What a nanobody needs to hold TsaE

The target is the tRNA threonylcarbamoyladenosine biosynthesis protein TsaE from Pirellulaceae, possibly a single domain of it: MTTLTLSNIDLARLDKLASAIVAGFPSRAVIGLVGTLGAGKTTFTQALAAAMGIDPEDVTSPTFTLLSSYAARLPSGEIQLHHLDAYRIGDEDEFLELGVEELFEAPRSWTLIEWADRVESVLPTETLWITMEVDPAGGESPARIVTFASEDAVWRPALESLRRDAQSWGAVVR
The starting binder is a nanobody, with residues numbered sequentially along the chain: QVQLVESGGGLVQVGGSLRLSCVVSGSISRGNIIGWYRQAPGKRREMVADIRPLGYLNYAGSVKGRFTISRDNAKKTSYLQMNNVKPEDTGVYYCRLNARDDYWGQGTQVTVSS

This is the structural model for those sequences.
Amino acid sequence: MTTLTLSNIDLARLDKLASAIVAGFPSRAVIGLVGTLGAGKTTFTQALAAAMGIDPEDVTSPTFTLLSSYAARLPSGEIQLHHLDAYRIGDEDEFLELGVEELFEAPRSWTLIEWADRVESVLPTETLWITMEVDPAGGESPARIVTFASEDAVWRPALESLRRDAQSWGAVVR
Amino acid sequence: QVQLVESGGGLVQVGGSLRLSCVVSGSISRGNIIGWYRQAPGKRREMVADIRPLGYLNYAGSVKGRFTISRDNAKKTSYLQMNNVKPEDTGVYYCRLNARDDYWGQGTQVTVSS
Repeated sequence: MTTLTLSNIDLARLDKLASAIVAGFPSRAVIGLVGTLGAGKTTFTQALAAAMGIDPEDVTSPTFTLLSSYAARLPSGEIQLHHLDAYRIGDEDEFLELGVEELFEAPRSWTLIEWADRVESVLPTETLWITMEVDPAGGESPARIVTFASEDAVWRPALESLRRDAQSWGAVVR
Repeated sequence: QVQLVESGGGLVQVGGSLRLSCVVSGSISRGNIIGWYRQAPGKRREMVADIRPLGYLNYAGSVKGRFTISRDNAKKTSYLQMNNVKPEDTGVYYCRLNARDDYWGQGTQVTVSS
């Protein structure tokens, strides 16, 4: 399985999603966050940070600083979390000048890139894409739809585990 | 600024076929979602089909097996091939691109008649 779509993700389920990701994802990951303004990419990043033992108030979108790094915890031990925001990136060369290729290959690190679609051409093939959207059929406070996808089959075990967990919280699994 | 322009709507007989096109004024990333929604009179707008991140196709149950979504990246165009249409397929069809913002086209009317 190289894709998973979860619907009916409200704030409470977003916390459960973050916890399941921290529990089940590998210690080295490149993760691209894609979605509209207001879809909740930074809120999701804060939920992940909280699940990894980082004060979520310390985590803000690095739109102007481009990169922020944190010491984080997984069940398997400590990792580095690198939080990037490509929103203001002019081109892929500007993004590469941040030294991101070393981050992609570093063991025991997650590289989490908001607006990753803007730098798509320089991301590795093992990148996990997480697309967040506001449910178009929802009302004034609609839940989110979260889609996970990767070209690399390395993600299949993690996404299958996440699928099983999400069914138990009442998320709609596709 | 991204603009979406639908075309190809019109009158079609029950059991017939129709092809809708959506031309996008900007680039579409593999991480974006492009698709088609429809709205019948008095009903909420509903998803018909989309191309989800990395090209995975998703269809509403009511159209699965009858409709096919595709895209041509060179022409920056998404297509909805509608086969074996039914009266309940009548409505305004909107192209949607979920990217930096949630972009919608103006809509194109499809009317299924016997």
Every structure and every outcome described here is computed, not measured in a laboratory.

1. Tyr56 sits in CDR2 of the binder. If we swap in the p.Tyr56Glu variant, is the binder predicted to hold onto the target any differently?
Prediction: yes, it holds on better, and the replacement is carried forward. Tyr56 packs against the target's Thr2 and Thr3. Glu56 still packs against Thr3, but adds a hydrogen bond to it and a salt bridge with the target's Arg174. Nearby, the binder's Leu54 also picks up contact with Met1 of the target. The likely benefit is charge: an acidic side chain suits a spot within reach of an arginine.

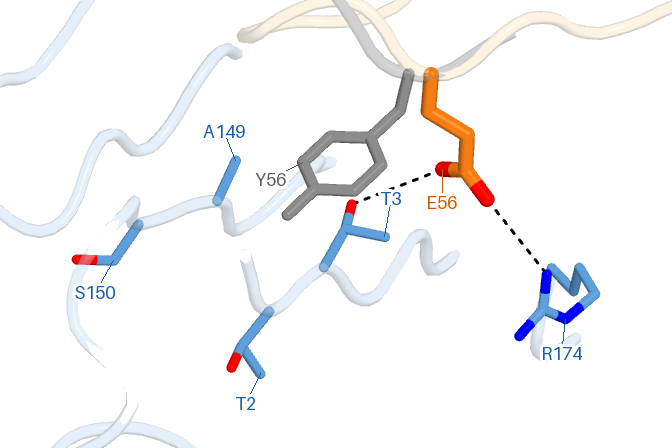
Close-up of p.Tyr56Glu, with the old side chain in gray, the new one in orange and the target's Thr2, Thr3, Ala149, Ser150 and Arg174 in blue. These views use one predicted model apiece and draw its polar contacts as dashes; the description keeps to bonds found in a majority of the models.

2. Two CDR1 positions change together in this round. If we make p.Gly31Ile + p.Ile33Leu, do we lose predicted affinity?
Prediction: yes, affinity falls by a large margin, and the best design so far stays as it was. In that design, the backbone of Gly31 hydrogen-bonds to the target's Thr131, while Ile33 packs against Thr131 and Glu133. The model finds no placement of the variant that can be trusted, so its new contacts can't be read. They don't explain the drop, nor do they show which replacement matters more.

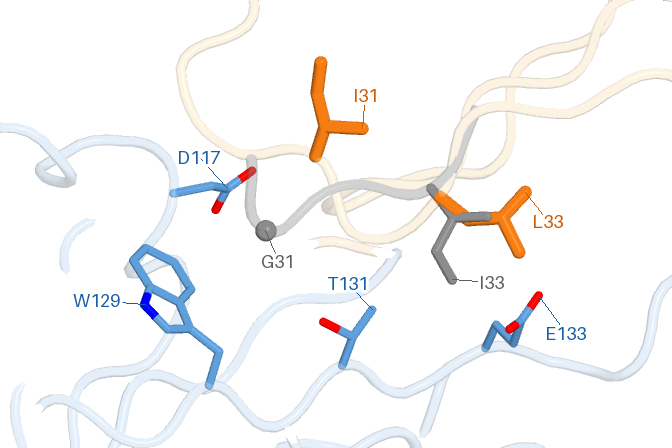
Close-up of p.Gly31Ile + p.Ile33Leu, laid onto the earlier design's pose, with the target's Asp117, Trp129, Thr131 and Glu133.

3. CDR1 changes again, at two positions. Say whether p.Ser29Gly + p.Ile33Glu raises predicted binding.
Prediction: it doesn't; it lowers it greatly, and neither replacement is kept. Ser29 packs against the target's Asp117 and hydrogen-bonds to its Glu120. Ile33 rests on Thr131 and Glu133. Glycine has no side chain to make Ser29's contacts, and Glu33 would put a negative charge near the target's own Glu133. Either could plausibly hurt, but the variant's position is too uncertain to tell them apart.

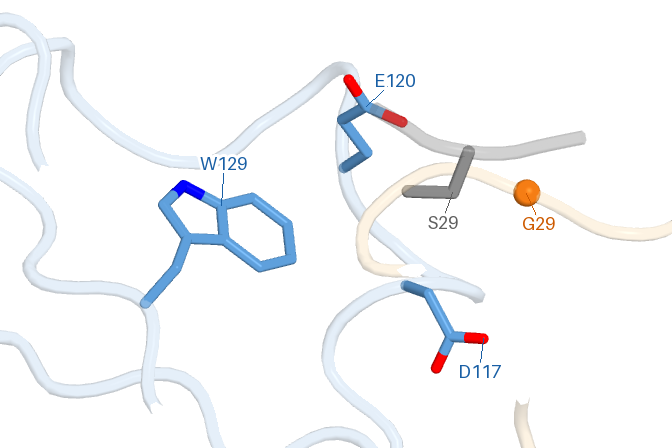
Close-up of p.Ser29Gly, laid onto the earlier design's pose, with the target's Asp117, Glu120 and Trp129.

4. This pair spans CDR2 and CDR3. If we swap in the p.Leu54Tyr + p.Arg96Ile variant, does the binder hold onto the target any differently, as modelled?
Prediction: yes, it loses hold badly, and the best design so far is unchanged. Leu54 lies against the target's Met1, Trp129, Ala149 and Ser150. Arg96 forms a salt bridge with Glu133 and packs against Pro136. Isoleucine carries no charge, so the salt bridge can't survive, which may account for part of the loss. The share due to Tyr54 is unknown, since the model gives no dependable pose.

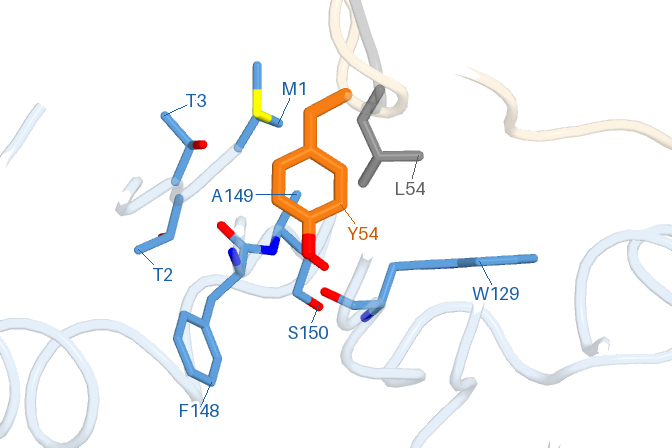
Close-up of p.Leu54Tyr, laid onto the earlier design's pose, with the target's Met1, Thr2, Thr3, Trp129, Phe148, Ala149 and Ser150.

5. Arg30, in CDR1, changes alone. If we make p.Arg30Ile, do we lose predicted affinity?
Prediction: yes, affinity falls far, and Arg30 stays. Its side chain forms a salt bridge with the target's Glu151 and packs against Glu120, and its backbone hydrogen-bonds to Glu120. This stretch of the target is acidic. Isoleucine offers no charge to pair with it, which is the probable reason for the drop, though the variant's own contacts are too uncertain to confirm it.

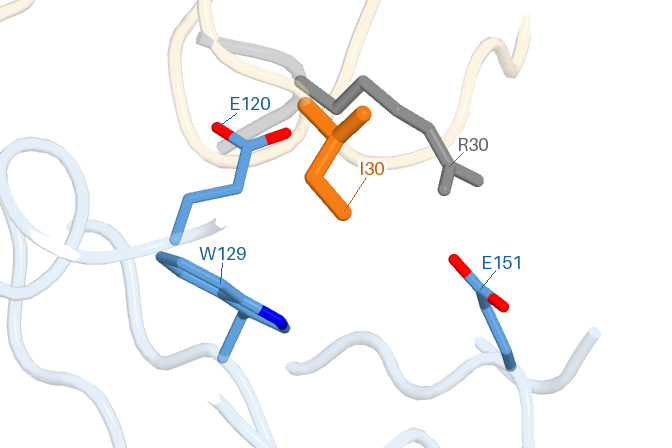
Close-up of p.Arg30Ile, with the target's Glu120, Trp129 and Glu151.

6. Arg96, in CDR3, is now tested by itself. Say whether p.Arg96Asn raises predicted binding.
Prediction: it doesn't; it lowers it sharply, and the best design so far still has Arg96. That arginine pairs with the target's Glu133 and packs against Pro136. Asn96 keeps no lasting contact with the target. Asparagine is polar but shorter and uncharged, so it probably can't replace a salt bridge here.

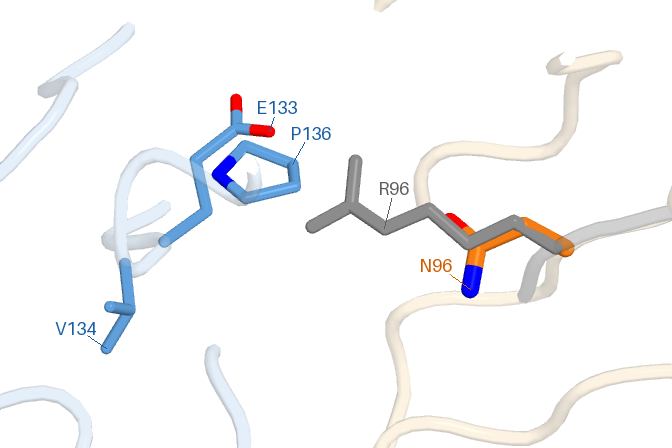
Close-up of p.Arg96Asn, with the target's Glu133, Val134 and Pro136.

7. Back in CDR1, Arg30 has its charge reversed. If we swap in the p.Arg30Glu variant, is the binder predicted to hold onto the target any differently?
Prediction: yes, it loses hold, again by a wide margin, and the replacement is dropped. Arg30 is the partner of the target's Glu151 and also lies against Glu120. A glutamate here would bring a third negative charge to two existing ones, and repulsion is the likely cause. No reliable placement emerges for this variant.

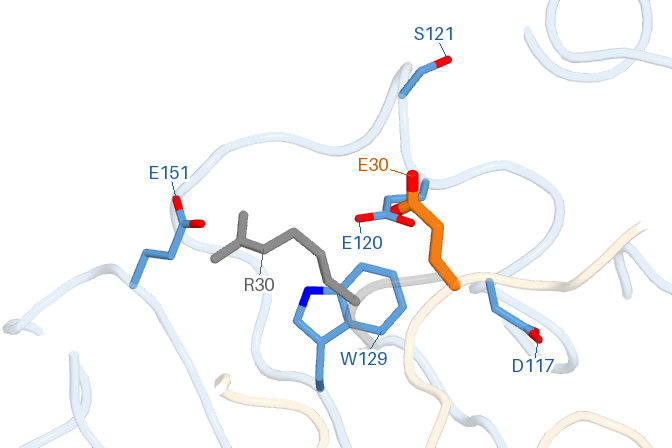
Close-up of p.Arg30Glu, laid onto the earlier design's pose, with the target's Asp117, Glu120, Ser121, Trp129 and Glu151.

8. CDR3's Arg96 gets another uncharged stand-in. If we make p.Arg96Thr, do we lose predicted affinity?
Prediction: yes, affinity falls heavily, so Arg96 remains. Thr96 finds no stable partner on the target, and the salt bridge with Glu133 and the packing on Pro136 both disappear. The neighboring Arg100 of the binder also loses its hydrogen bond to the target's Tyr87. As with asparagine, a small neutral side chain probably can't satisfy Glu133.

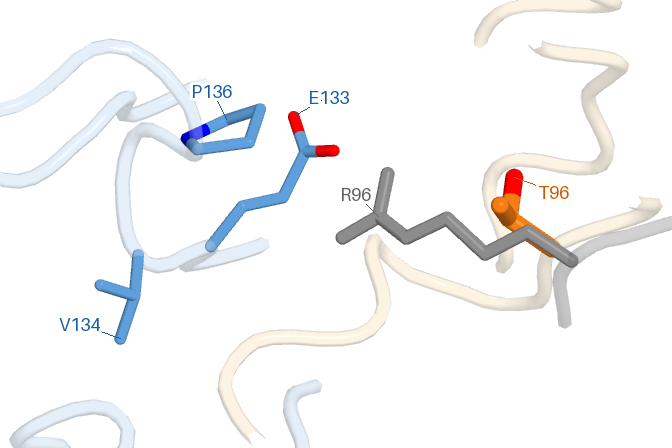
Close-up of p.Arg96Thr, with the target's Glu133, Val134 and Pro136.

9. Ser29, in CDR1, changes alone this time. Say whether p.Ser29Ile raises predicted binding.
Prediction: it doesn't; it lowers it by a large amount, and the best design so far keeps its serine. Ser29 packs against the target's Asp117 and hydrogen-bonds to Glu120. Isoleucine's side chain is greasy and can't form hydrogen bonds, so it is probably a poor neighbor for two acidic residues. The variant's pose is too doubtful to show what it touches instead.

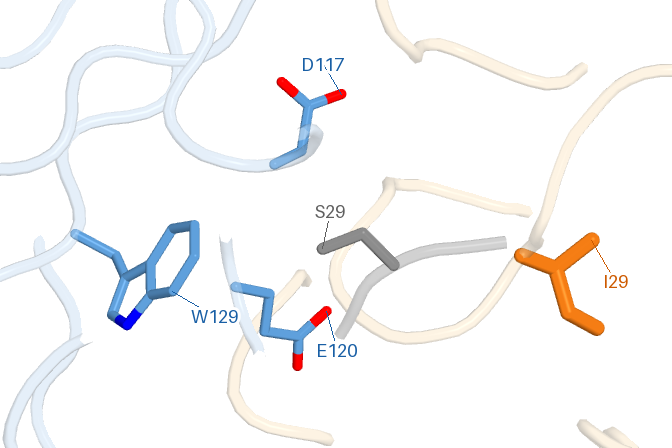
Close-up of p.Ser29Ile, laid onto the earlier design's pose, with the target's Asp117, Glu120 and Trp129.

10. Two CDR3 positions change together. If we swap in the p.Ala99Val + p.Asp101Glu variant, does the binder hold onto the target any differently, as modelled?
Prediction: yes, it loses much of its hold, and both replacements are set aside. Ala99 shares a backbone-to-backbone hydrogen bond with the target's Thr36; Val99 loses it and only grazes Gly35, Thr36 and Asp117. Residue 101 makes slight contact with Thr36 either way. Elsewhere, the binder's Asn32 loses its hydrogen bond to Asp117, and its Arg100 ends up near the target's Arg118, a like charge. Valine's extra bulk may disturb the loop, but the pair isn't separated.

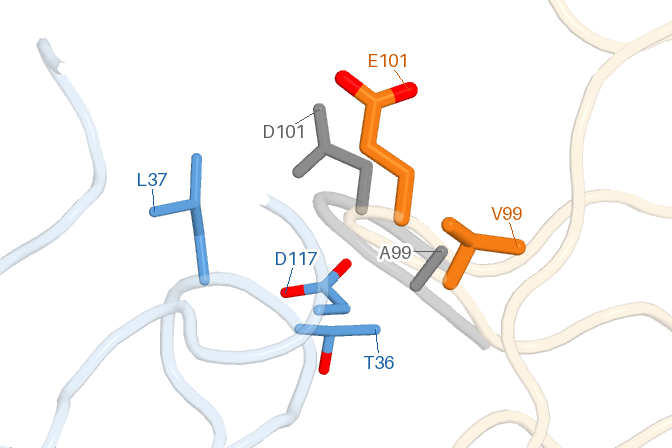
Close-up of p.Ala99Val + p.Asp101Glu, with the target's Thr36, Leu37 and Asp117.

11. One replacement falls in CDR1 and one in CDR2. If we make p.Ser29Asn + p.Pro53Arg, do we lose predicted affinity?
Prediction: yes, affinity falls far, and the best design so far stands. Pro53 normally packs against the target's Thr131 and Thr147. Here the whole binder settles differently. Arg53 forms a salt bridge with Glu151, and its side chain hydrogen-bonds to the backbone of Glu120, Leu123 and Pro124. Asn29 hydrogen-bonds through its own backbone to Thr125. These contacts look plentiful and don't explain the poor result; perhaps they cost more in the old arrangement than they return.

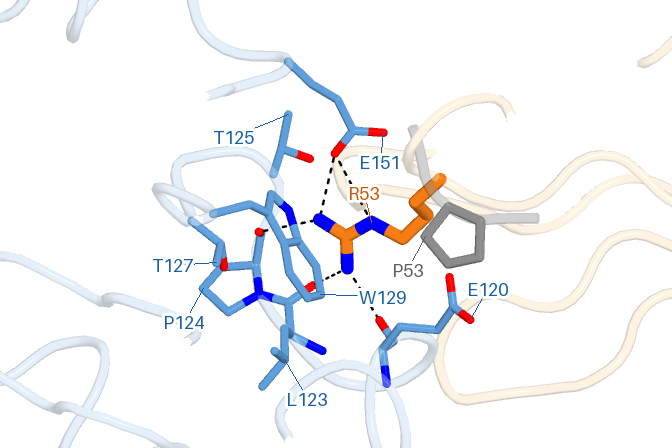
Close-up of p.Pro53Arg, with the old binder laid onto the new pose and the target's Glu120, Leu123, Pro124, Thr125, Thr127, Trp129 and Glu151.

12. Two positive charges arrive at once, in CDR1 and CDR2. Say whether p.Asn32Arg + p.Leu54Lys raises predicted binding.
Prediction: it doesn't; it lowers it strongly, and neither is carried forward. Asn32 hydrogen-bonds to the target's Asp117, while Leu54 packs against Met1, Trp129, Ala149 and Ser150. Lysine is a doubtful fit for that largely nonpolar surface, which may be part of the trouble. With no trustworthy pose, the effect of Arg32 beside Asp117 stays open.

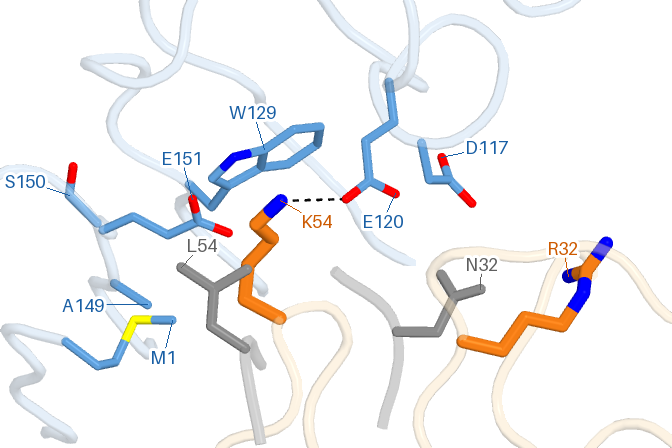
Close-up of p.Asn32Arg + p.Leu54Lys, with the target's Met1, Asp117, Glu120, Trp129, Ala149, Ser150 and Glu151.

13. Positions 31 and 33 of CDR1 return with a different pair. If we swap in the p.Gly31Val + p.Ile33Pro variant, is the binder predicted to hold onto the target any differently?
Prediction: yes, it holds on better, and both replacements join the best design so far. Val31 packs against the target's Val34, Asp117 and Trp129, where Gly31 had only a backbone hydrogen bond to Thr131. Pro33 keeps Ile33's packing on Thr131 and Glu133. There is a price: Ser29 no longer packs on Asp117, and Arg30 loses its backbone hydrogen bond to Glu120. The new nonpolar contact probably outweighs this, though the pair was never split.

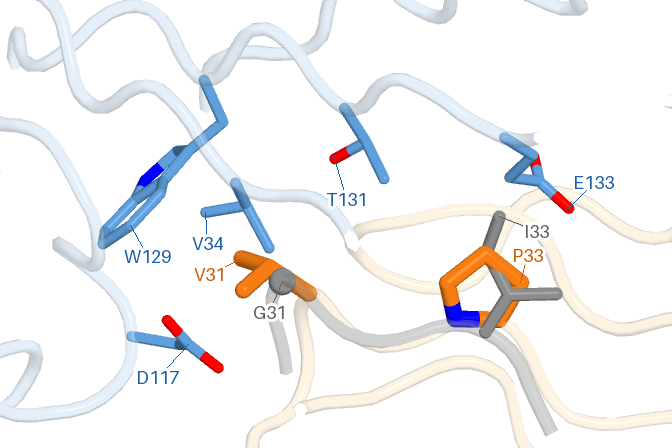
Close-up of p.Gly31Val + p.Ile33Pro, with the target's Val34, Asp117, Trp129, Thr131 and Glu133.

14. Two arginines change, one in CDR1 and one in CDR3. If we make p.Arg30His + p.Arg100Leu, do we lose predicted affinity?
Prediction: yes, affinity falls plainly, and both arginines stay. Arg30 now forms salt bridges with the target's Glu120 and Glu151; His30 makes only faint contact with Glu120. Leu100 keeps the backbone hydrogen bond with Leu37 and the packing on Tyr87 and Trp115, but loses the hydrogen bond to Tyr87. The lost salt bridges are a likely contributor, though the two changes can't be separated.

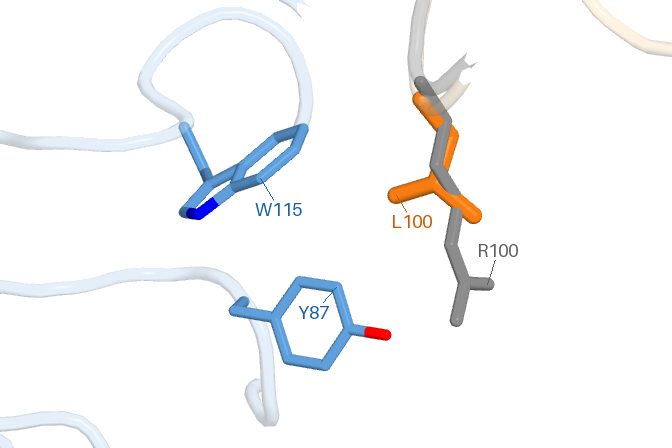
Close-up of p.Arg100Leu, with the target's Tyr87 and Trp115.

15. This pair joins CDR2 and CDR3. Say whether p.Asn58Asp + p.Asn98Ala raises predicted binding.
Prediction: it does, and both replacements are carried forward. Asn58 scarcely meets the target's Arg174, whereas Asp58 forms a salt bridge with it. Ala98 gives up Asn98's packing on Glu133, leaving only light contact there and with Thr36. Val31 regains a backbone hydrogen bond to Thr131. The new opposite-charge pairing is the likeliest source of the gain, but Ala98's share is unknown.

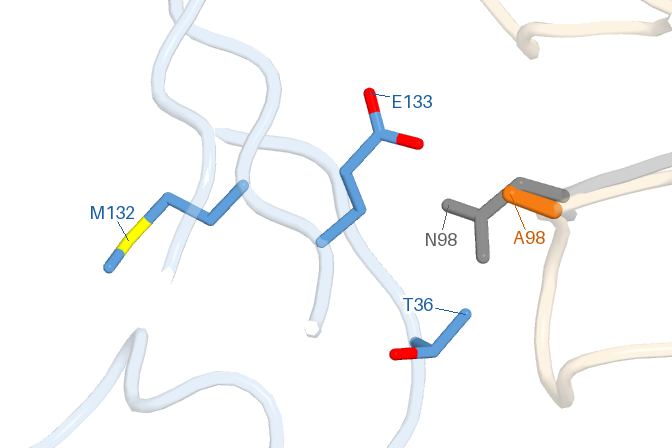
Close-up of p.Asn98Ala, with the target's Thr36, Met132 and Glu133.

16. Pro53, in CDR2, changes alone. If we swap in the p.Pro53Leu variant, does the binder hold onto the target any differently, as modelled?
Prediction: yes, it loses hold by a large margin, and Pro53 stays. Leu53 still packs against the target's Thr147 and adds Trp129 and Ala149, but gives up Thr131. Meanwhile, Val31 loses both its packing on Val34 and its backbone hydrogen bond to Thr131. Leucine is larger and more flexible than proline, which may unsettle its surroundings.

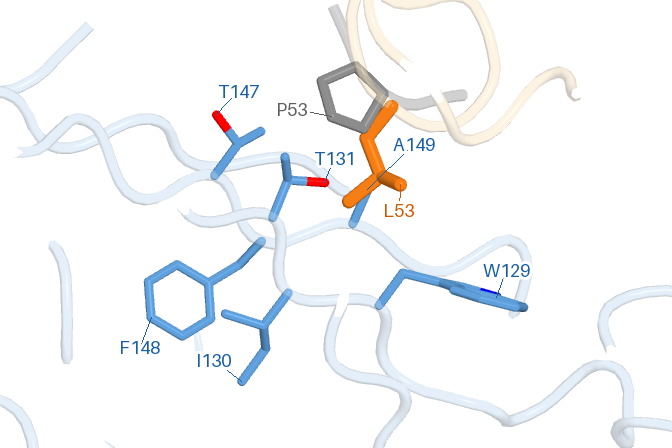
Close-up of p.Pro53Leu, with the target's Trp129, Ile130, Thr131, Thr147, Phe148 and Ala149.

The overall best is the design from round 15, which carries p.Gly31Val + p.Ile33Pro + p.Tyr56Glu + p.Asn58Asp + p.Asn98Ala and is predicted to bind far better than the start: QVQLVESGGGLVQVGGSLRLSCVVSGSISRVNPIGWYRQAPGKRREMVADIRPLGELDYAGSVKGRFTISRDNAKKTSYLQMNNVKPEDTGVYYCRLAARDDYWGQGTQVTVSS

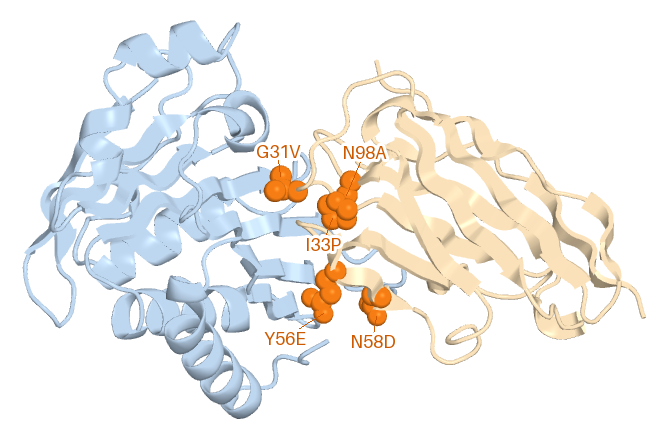
The whole final complex, with the target in pale blue, the binder in pale orange and the side chains that differ from the start as orange spheres.

What this target wants from a binder

The predictions favor matching charge first. The target presents acidic residues at Glu120, Glu133 and Glu151, and the binder answers with arginines. Arg96 appears hard to replace: asparagine and threonine each fail alone. Arg30 looks similar, since isoleucine and glutamate both fail alone. Around the target's Arg174 the preference flips to acidic side chains. Glu56 helps by itself, and Asp58 probably helps, though it came with Ala98.

Position 29 favors a small polar side chain. Serine keeps its hydrogen bond to Glu120, and isoleucine alone is costly. Pro53 is also best left in place, as leucine alone does harm. Leu54 seems suited to its mostly nonpolar patch, but tyrosine and lysine were tried there only alongside other changes.

Valine at 31 with proline at 33 is favored as a pair, whereas isoleucine with leucine is not, so extra bulk at 31 is no general rule. In CDR3, the predictions advise caution around Ala99 and Arg100, whose backbones hydrogen-bond to Thr36 and Leu37, though both were tested only in pairs. Above all, they advise against removing or reversing the positive charges that face the target's glutamates.